Researcher: What surface does this minibinder cover on its target, a bacterial metal dependent phosphohydrolase?

The target sequence is: MNKKWSIDDIQNTWQLATKLHDGQKYGGANQGEHIEYINHIGSVVFEIMTAITMEDGMNSDLAIKCAILHDTIEDTNLSYDDILSRFGSAVANGVLALTKKENISGKREKMLDSLNRIKEQPKEIWAIKMADRISNLYAPPFYWTNEKKKEYLEEARLIHNELQAGNNYLGMRLANKITEYQKFID

The starting binder is: GALTKQELSDAITELASQAEDDDDPAEVADRLRAIVDRVRDPGLDPALLEEAEGRLATLLQRLENGEVTIREVRRALHAIAKGVRETPLQ

Folding the sequences together gives this model.
């Protein structure tokens, strides 16, 4: 059963995220293209809000707040304790689980550790990880090699295999994006 | 030509967006050093030099010394690129 969310809380959370990510950019599909990082955050939020309408069972407040904040520990100065104080333990633990640990060697091992920590969280956090990867399986950055794209696709398959039970709609959507991504690989 | 504000901001942003946490720090340092060298070339606008050179050089030294992670380098590079974009030219 979907729980309604507070639009005022979402607006306040969003404003915080826009301030924290201000000045951050990522590379787009075309040379010279530098896109505001908040666009990525918004894309993930759109995927989650859509999933809430397509499938019952998510705590909407938890899912949307964690989606908005999902990169704040990793990419900004916002700490776990800051999130705990402002949003409570469920949001703080969810965002922490979505944050990769820096001290693990090997891309596969680092991703498996991340997925194991996510799987200890409510299914909303599983859904956010899938939504995050879905948003990144559009056209790749122009500077990626075929090898990089292949590694990214294999990582997406691992995410799908481990987390698809978190949300059926997003699981199917991720599988479709994985299939479509082959068009970017020679 | 002399390195423009846009070219400097783009170079910093490109490194920040491409560097991944599990990359070899030495390779990231080599790319950062190339940017530092470009900033030090004659002809850079003095306001850009004042904004960027010390910060980039300090960040490079800390990365080479193992004092910062690549994640910390990315965050610092984004902040420096923002400062460059916001620097008024005379």
């Amino acid at each position: 059963m979907n729980k309604k969310w507070s639009i005022d809380d979402i607006q306040n959370t969003w404003q915080l995220a826009t301030k924290l990510h201000d000045g951050q950019k990522y590379g787009g599909a075309n040379q010279g293209e530098h896109i505001e990082y908040i666009n990525h955050i918004g894309s993930v939020v759109f995927e989650i809000m859509t999933a809430i309408t397509m499938e019952d069972g998510m705590n909407s407040d938890l899912a949307i707040k964690c989606a908005i904040l999902h990169d704040t520990i990793e990419d900004t100065n916002l700490s776990y304790d800051d999130i705990l104080s402002r949003f409570g333990s469920a949001v703080a633990n969810g965002v922490l689980a979505l944050t990769k640990k820096e001290n693990i060697s090997g891309k596969r091992e680092k991703m498996l550790d991340s997925l194991n920590r996510i799987k200890e969280q409510p299914k909303e956090i599983w859904a956010i990880k899938m939504a995050d990867r879905i948003s990144n399986l559009y056209a790749p950055p122009f500077y990626w090699t075929n090898e990089k794209k292949k590694e990214y696709l294999e990582e997406a398959r691992l995410i799908h295999n481990e987390l698809q039970a978190g949300n059926n709609y997003l699981g199917m959507r991720l599988a479709n994006k994985i299939t479509e991504y082959q068009k970017f690989i020679d | 030509g002399a390195l423009t504000k846009q070219e400097l901001s783009d170079a910093i942003t490109e490194l920040a967006s491409q560097a991944e946490d599990d990359d070899d720090p030495a390779e990231v340092a080599d790319r950062l050093r190339a940017i530092v060298d470009r900033v030090r070339d004659p002809g850079l606008d003095p306001a850009l030099l004042e904004e960027a050179e010390g910060r980039l050089a300090t960040l490079l030294q800390r990365l080479e010394n193992g004092e910062v992670t690549i994640r910390e380098v990315r965050r610092a590079l984004h902040a420096i690129a923002k400062g460059v974009r916001e620097t008024p030219l005379q």

Modeller: It covers short strands bearing the target's Lys25, Tyr26 and His34, nearby Tyr143, and acidic loops carrying Asp22, Glu74, Asp75 and Glu102. The binder's first helix faces the aromatic residues, and its fourth faces the acidic loops. All structures and binding changes here are predictions, not measurements. Each variant is compared with the baseline, the best design so far.

Researcher: What does changing binder Arg75 to Trp do?

Modeller: Predicted binding is weaker. This fourth-helix arginine rests against the target's Asp75 and Thr76 and hydrogen-bonds to the Thr76 backbone. The variant cannot be placed reliably, but a bulky, neutral ring probably suits that acidic loop less well.

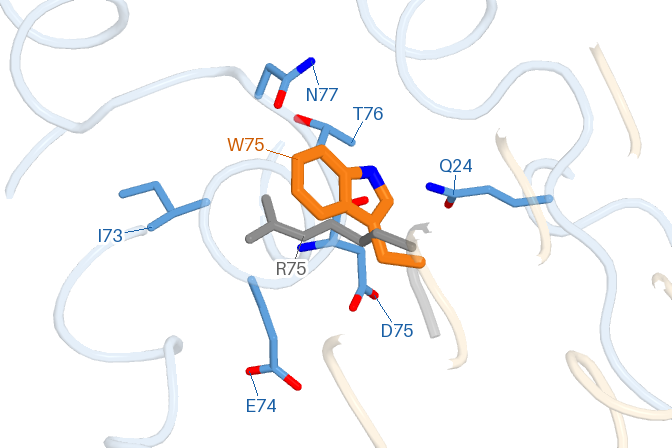
Arg75 to Trp near target Asp75 and Thr76, with the old side chain gray, the new one orange and target residues blue. Dashes in these pictures mark polar contacts in a single prediction; only those that persist from model to model count as bonds in the text.

Researcher: And Glu20 to Gln, in the first helix?

Modeller: Predicted affinity is lower. Glu20 forms salt bridges with the target's Lys107 and Lys148. Glutamine has a similar size but no charge, which may explain the loss, though its pose is uncertain.

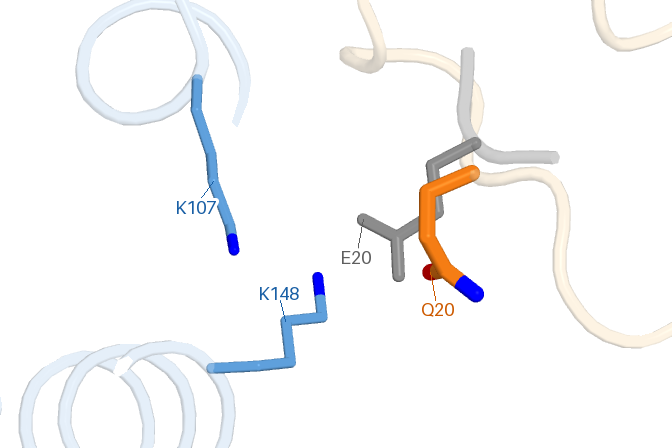
Glu20 to Gln, with target Lys107 and Lys148.

Researcher: What about its neighbor, Asp21 to Pro?

Modeller: Predicted binding is about the same, so Asp21 stays. The aspartate lies near the target's similarly charged Glu74, while proline makes no lasting contact. Any relief from repulsion may be offset by proline's poor fit in helices.

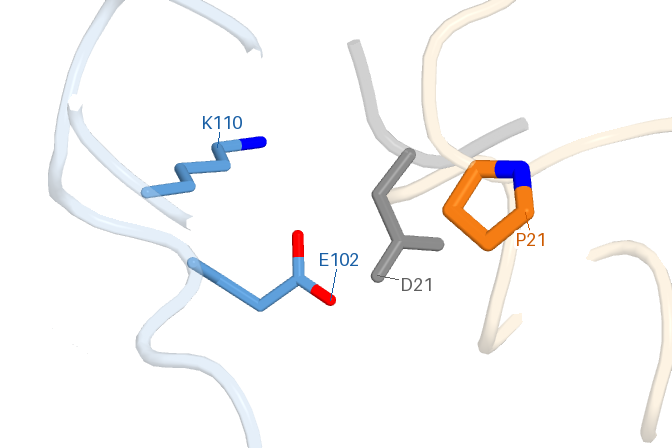
Asp21 to Pro, with target Glu102 and Lys110.

Researcher: Suppose Asp10 to Thr, Thr69 to Tyr and Arg71 to Tyr come together?

Modeller: That variant is expected to be a much weaker binder. In the baseline, Asp10 hydrogen-bonds to target His34, and loop residue Thr69 to target Glu102. Arg71 forms a salt bridge with that glutamate and a hydrogen bond to the target's Lys100 backbone. Losing this polar network could be costly, but no dependable pose emerges and no single edit can be blamed.

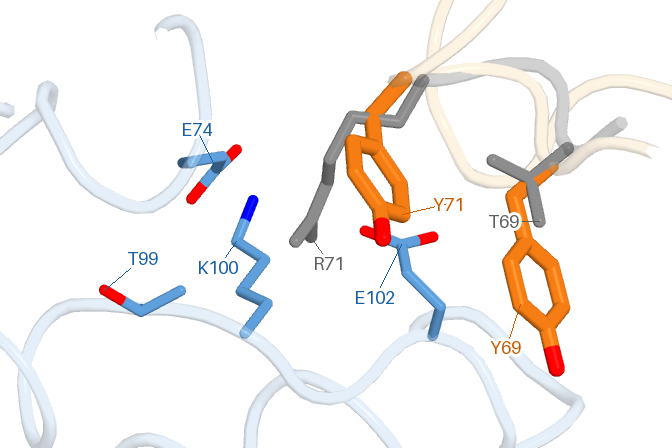
Arg71 to Tyr and Thr69 to Tyr, near target Glu74, Lys100 and Glu102.

Researcher: How do Asp10 to Ala, Ser17 to Leu and Asp22 to Ala fare in the binder?

Modeller: Together they are predicted to boost binding, and they enter the baseline. Ser17 touches only target Tyr26, whereas leucine also reaches Tyr143. Ala10 merely grazes target His34, and Ala22 gives up a loop contact with target Lys107. Binder Asp21 leaves target Glu74 and takes over the Lys148 salt bridge from binder Glu20. Covering aromatic surface with leucine plausibly helps, though this variant cannot separate the edits.

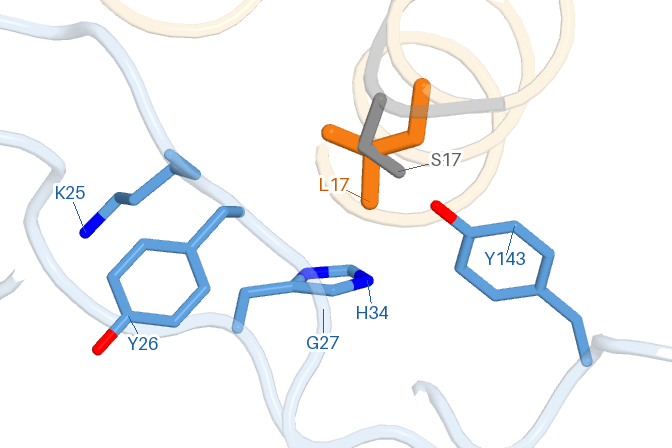
Ser17 to Leu, among target Tyr26, His34 and Tyr143.

Researcher: What follows from Asp21 to Ala, Ala22 to Val and Arg75 to Glu?

Modeller: Predicted binding is far weaker, with no trustworthy pose. Ala22 has no stable contact to lose, but Ala21 cannot keep the salt bridge to target Lys148, and Glu75 would put negative charge beside the target's Asp75. Either charge change could contribute.

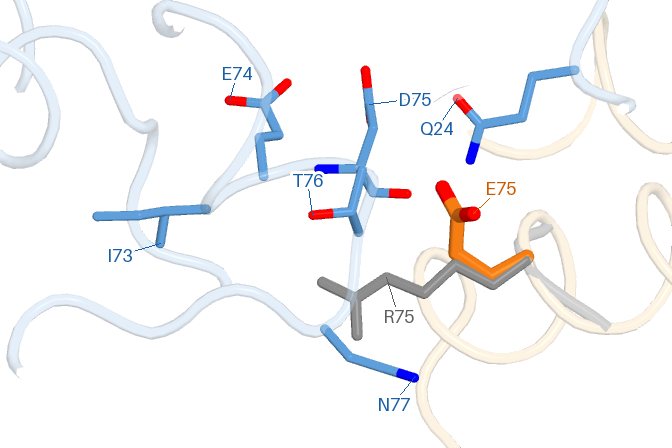
Arg75 to Glu, overlaid on the baseline pose near target Glu74, Asp75 and Thr76.

Researcher: And Thr13 to Leu alone?

Modeller: Predicted affinity is much lower. Thr13, in the first helix, nestles against the target's Lys25 and His34. The variant's placement is unresolved, so I can only infer that leucine is too large for that space.

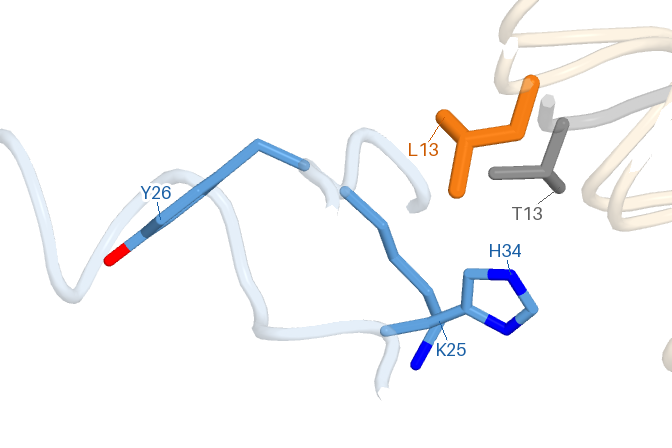
Thr13 to Leu, with target Lys25, Tyr26 and His34.

Researcher: What about Glu14 to Asp, next door?

Modeller: Predicted binding is stronger, and Asp14 joins the baseline. Glutamate hydrogen-bonds to target His34 and leans on His34 and Phe142. Aspartate keeps only the hydrogen bond, while binder Asp23 gains a salt bridge to target Lys107. A shorter side chain may sacrifice less flexibility to hold that hydrogen bond, though the contacts do not settle the cause.

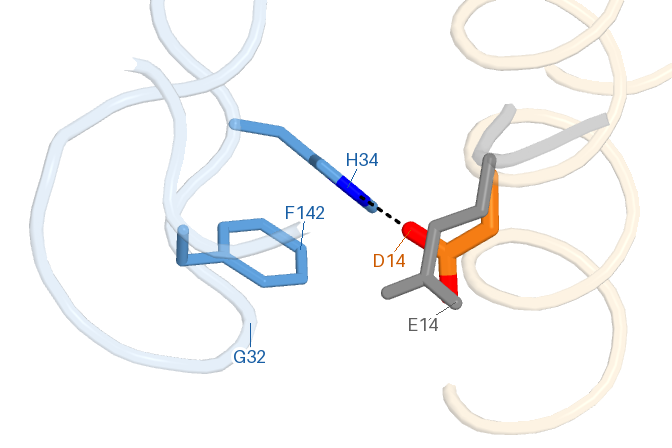
Glu14 to Asp, with target Gly32, His34 and Phe142.

Researcher: What happens with Ala10 to Asp, restoring the starting residue?

Modeller: Predicted affinity is essentially unchanged, so Ala10 stays. Aspartate turns a glancing contact with target His34 into packing and a hydrogen bond. That apparently adds little, perhaps because an exposed aspartate already bonds well with water.

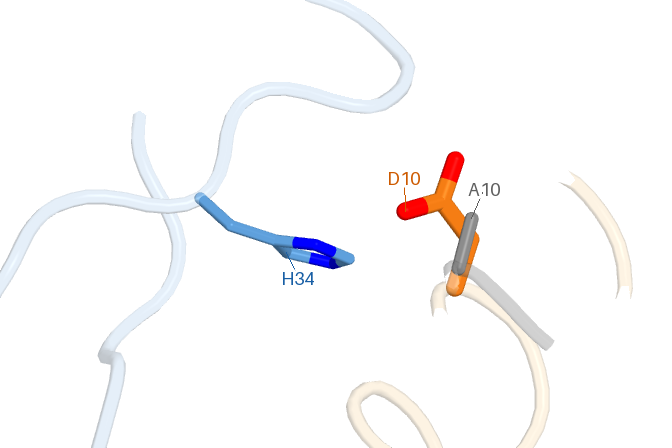
Ala10 to Asp, beside target His34.

Researcher: And Leu17 to Ile?

Modeller: This is expected to be a stronger binder, and it becomes the baseline. Isoleucine keeps leucine's contacts with target Tyr26 and Tyr143 and adds Lys25, Gly27 and His34. Branching nearer the backbone seems to fit the strands more closely. The gain comes even though binder Asp23 and Arg74 lose their salt bridges to target Lys107 and Asp75, respectively.

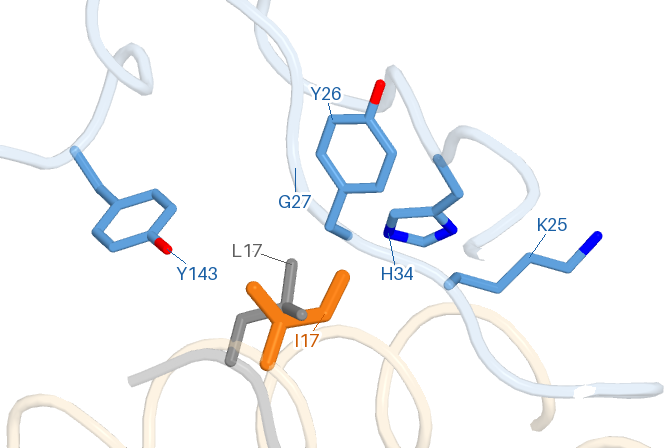
Leu17 to Ile, among target Lys25, Tyr26, Gly27, His34 and Tyr143.

Researcher: What does Ile17 to Ser do?

Modeller: It is predicted to diminish binding greatly. Serine retains only the contact with target Tyr26, probably being too small and polar to fill the site. Binder Asp21 also loses its hydrogen bond to target Trp144 and its salt bridge to Lys148, which pairs with binder Glu20 again.

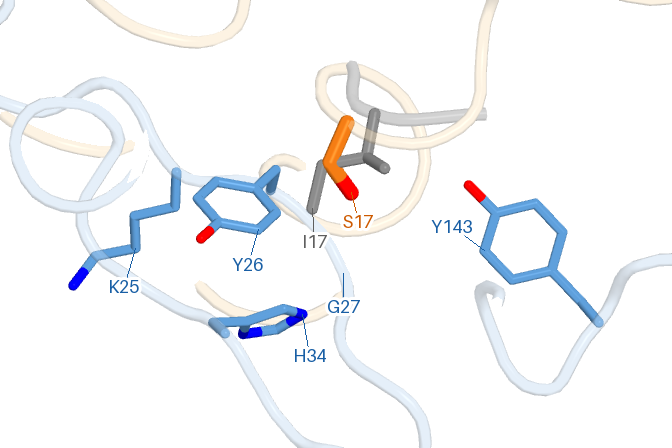
Ile17 to Ser, with target Tyr26, His34 and Tyr143.

Researcher: How about Gln18 to Glu?

Modeller: Predicted binding holds about level, and Gln18 stays. Both side chains lie against target Tyr143 from the first helix, suggesting that this contact tolerates the added charge.

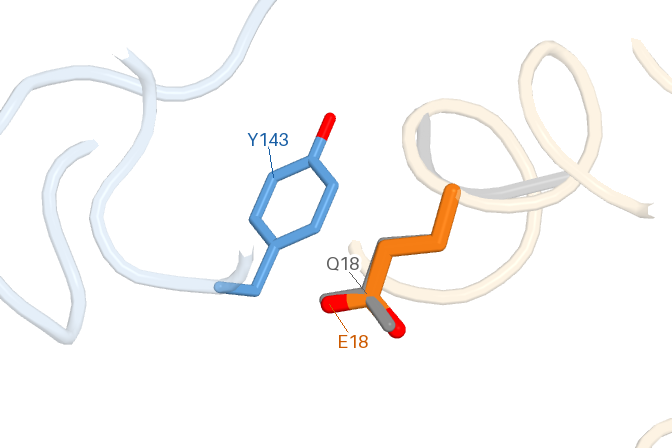
Gln18 to Glu, beside target Tyr143.

Researcher: Take Arg71 to Glu, Arg75 to Gln and Arg85 to Trp, all in the fourth helix.

Modeller: Predicted affinity is far lower. In the baseline, Arg71 pairs with target Glu102, Arg75 hydrogen-bonds to target Asn77 and the backbone of Glu74 and Thr76, and Arg85 bonds to the target's Gly23 backbone. The variant has no convincing placement. Stripping positive charge from a helix facing acidic loops is a likely cause, but each edit's share is unknown.

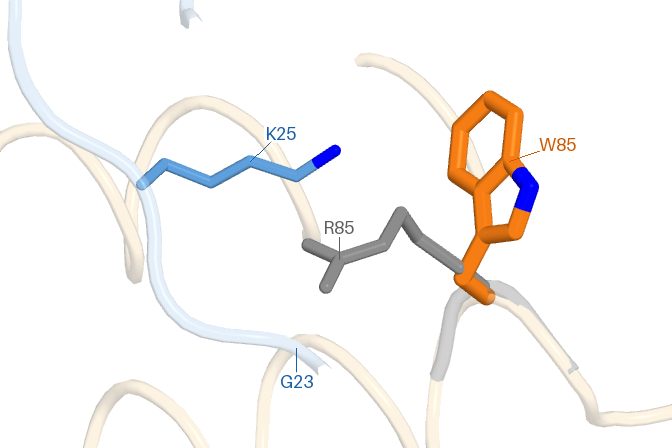
Arg85 to Trp, overlaid on the baseline pose near target Gly23 and Lys25.

Researcher: What about Gln18 to Met, Asp21 to Val and Arg85 to Glu?

Modeller: Predicted binding is much weaker. Met18 scarcely reaches target Tyr143. Val21 touches target Lys148 but lacks aspartate's salt bridge to it and the hydrogen bond to Trp144. Glu85 turns a like-charge encounter with target Lys25 into a salt bridge, yet loses the bond to the Gly23 backbone. The new charge pair apparently cannot repay the combined losses.

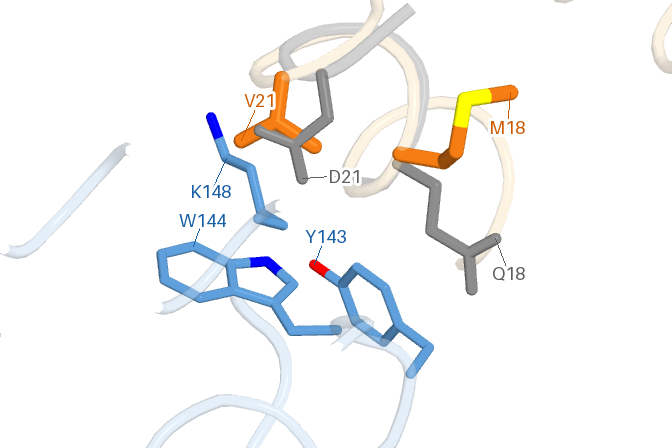
Asp21 to Val and Gln18 to Met, with target Tyr143, Trp144 and Lys148.

Researcher: And Ile17 to Met?

Modeller: That edit is predicted to diminish binding. Methionine touches the same target residues as isoleucine, so the contacts do not explain the difference. Its more flexible chain may be costlier to hold still.

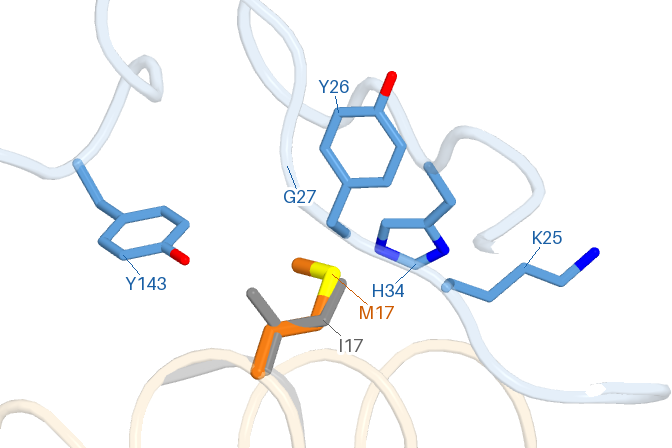
Ile17 to Met, among target Lys25, Tyr26, Gly27, His34 and Tyr143.

Researcher: What comes of Arg71 to Ala, Lys82 to Glu and Arg85 to Leu?

Modeller: The variant is expected to be a far weaker binder, and its pose is unclear. Alanine and leucine cannot reproduce the arginines' polar bonds to target Glu102 and Gly23. Binder Lys82 forms a salt bridge with the target's Asp22, which glutamate would probably repel. These effects cannot be told apart here.

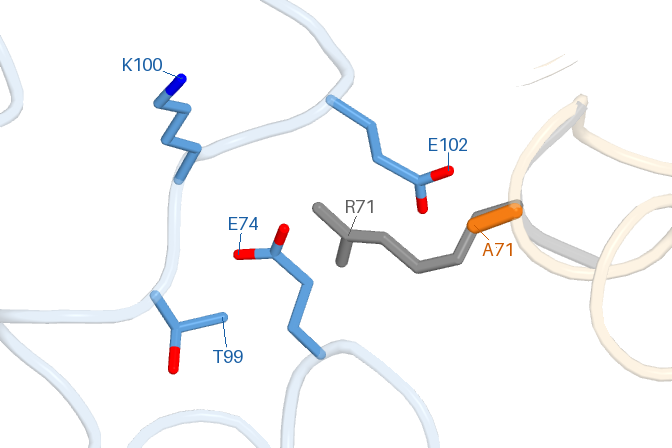
Arg71 to Ala, overlaid on the baseline pose near target Glu74, Lys100 and Glu102.

Researcher: How does Ala10 to Asp fare with Ile17 in place?

Modeller: Predicted affinity is about the same, so Ala10 remains. Aspartate sits against target His34 more fully than alanine, this time without a hydrogen bond. Binder Arg74 also regains its salt bridge to target Asp75, with no evident net benefit.

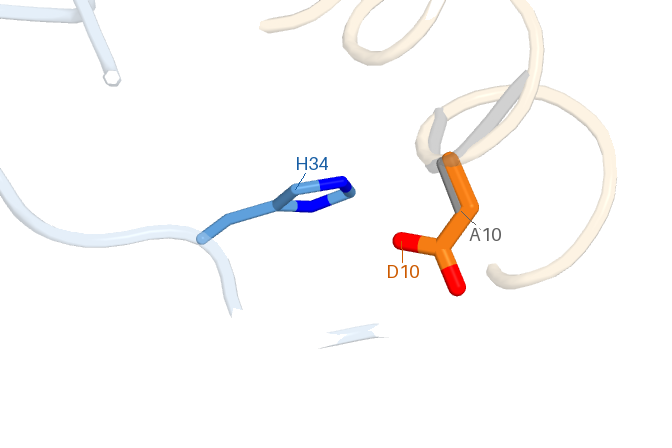
Ala10 to Asp, next to target His34.

Researcher: Which design is best overall?

Modeller: The one carrying Asp10 to Ala, Glu14 to Asp, Ser17 to Ile and Asp22 to Ala. Its predicted binding is far stronger than the starting design's, and its interface is modelled with confidence.

Its sequence is: GALTKQELSAAITDLAIQAEDADDPAEVADRLRAIVDRVRDPGLDPALLEEAEGRLATLLQRLENGEVTIREVRRALHAIAKGVRETPLQ

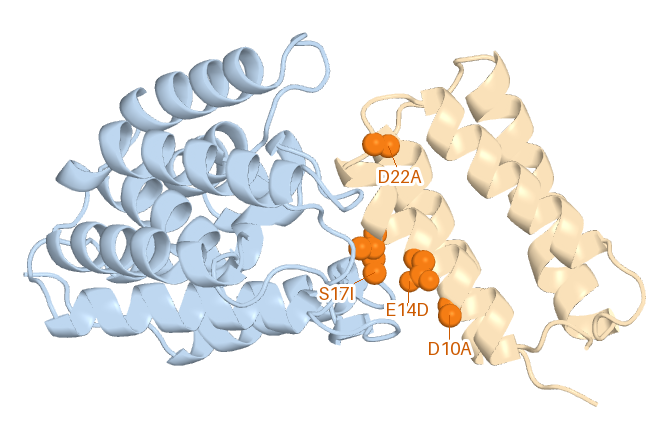
The whole complex, with the target pale blue, the binder pale orange and side chains that differ from the start as orange spheres.

Researcher: So what does this target want from a binder?

Modeller: On the first helix, the predictions favor a branched hydrophobic residue at 17 against target Tyr26 and Tyr143, with isoleucine ahead of leucine and methionine and far ahead of serine. They also favor compact Thr13 and short, acidic Asp14 beside target His34. An acid near target Lys148 looks useful: Glu20 fills that role at the start and Asp21 later. Position 10 accepts alanine or aspartate, and 18 glutamine or glutamate.

On the fourth helix, they favor positive, hydrogen-bonding side chains: Arg71 toward target Glu102, Arg75 along the target's Glu74 to Asn77 loop, Lys82 toward target Asp22, and Arg85 at the target's Gly23 backbone. Only Arg75 is tested alone, so the others are less certain. The predictions argue against extra bulk at 13, a small polar residue at 17, tryptophan at 75, and removing or reversing the positive charges that face the acidic loops.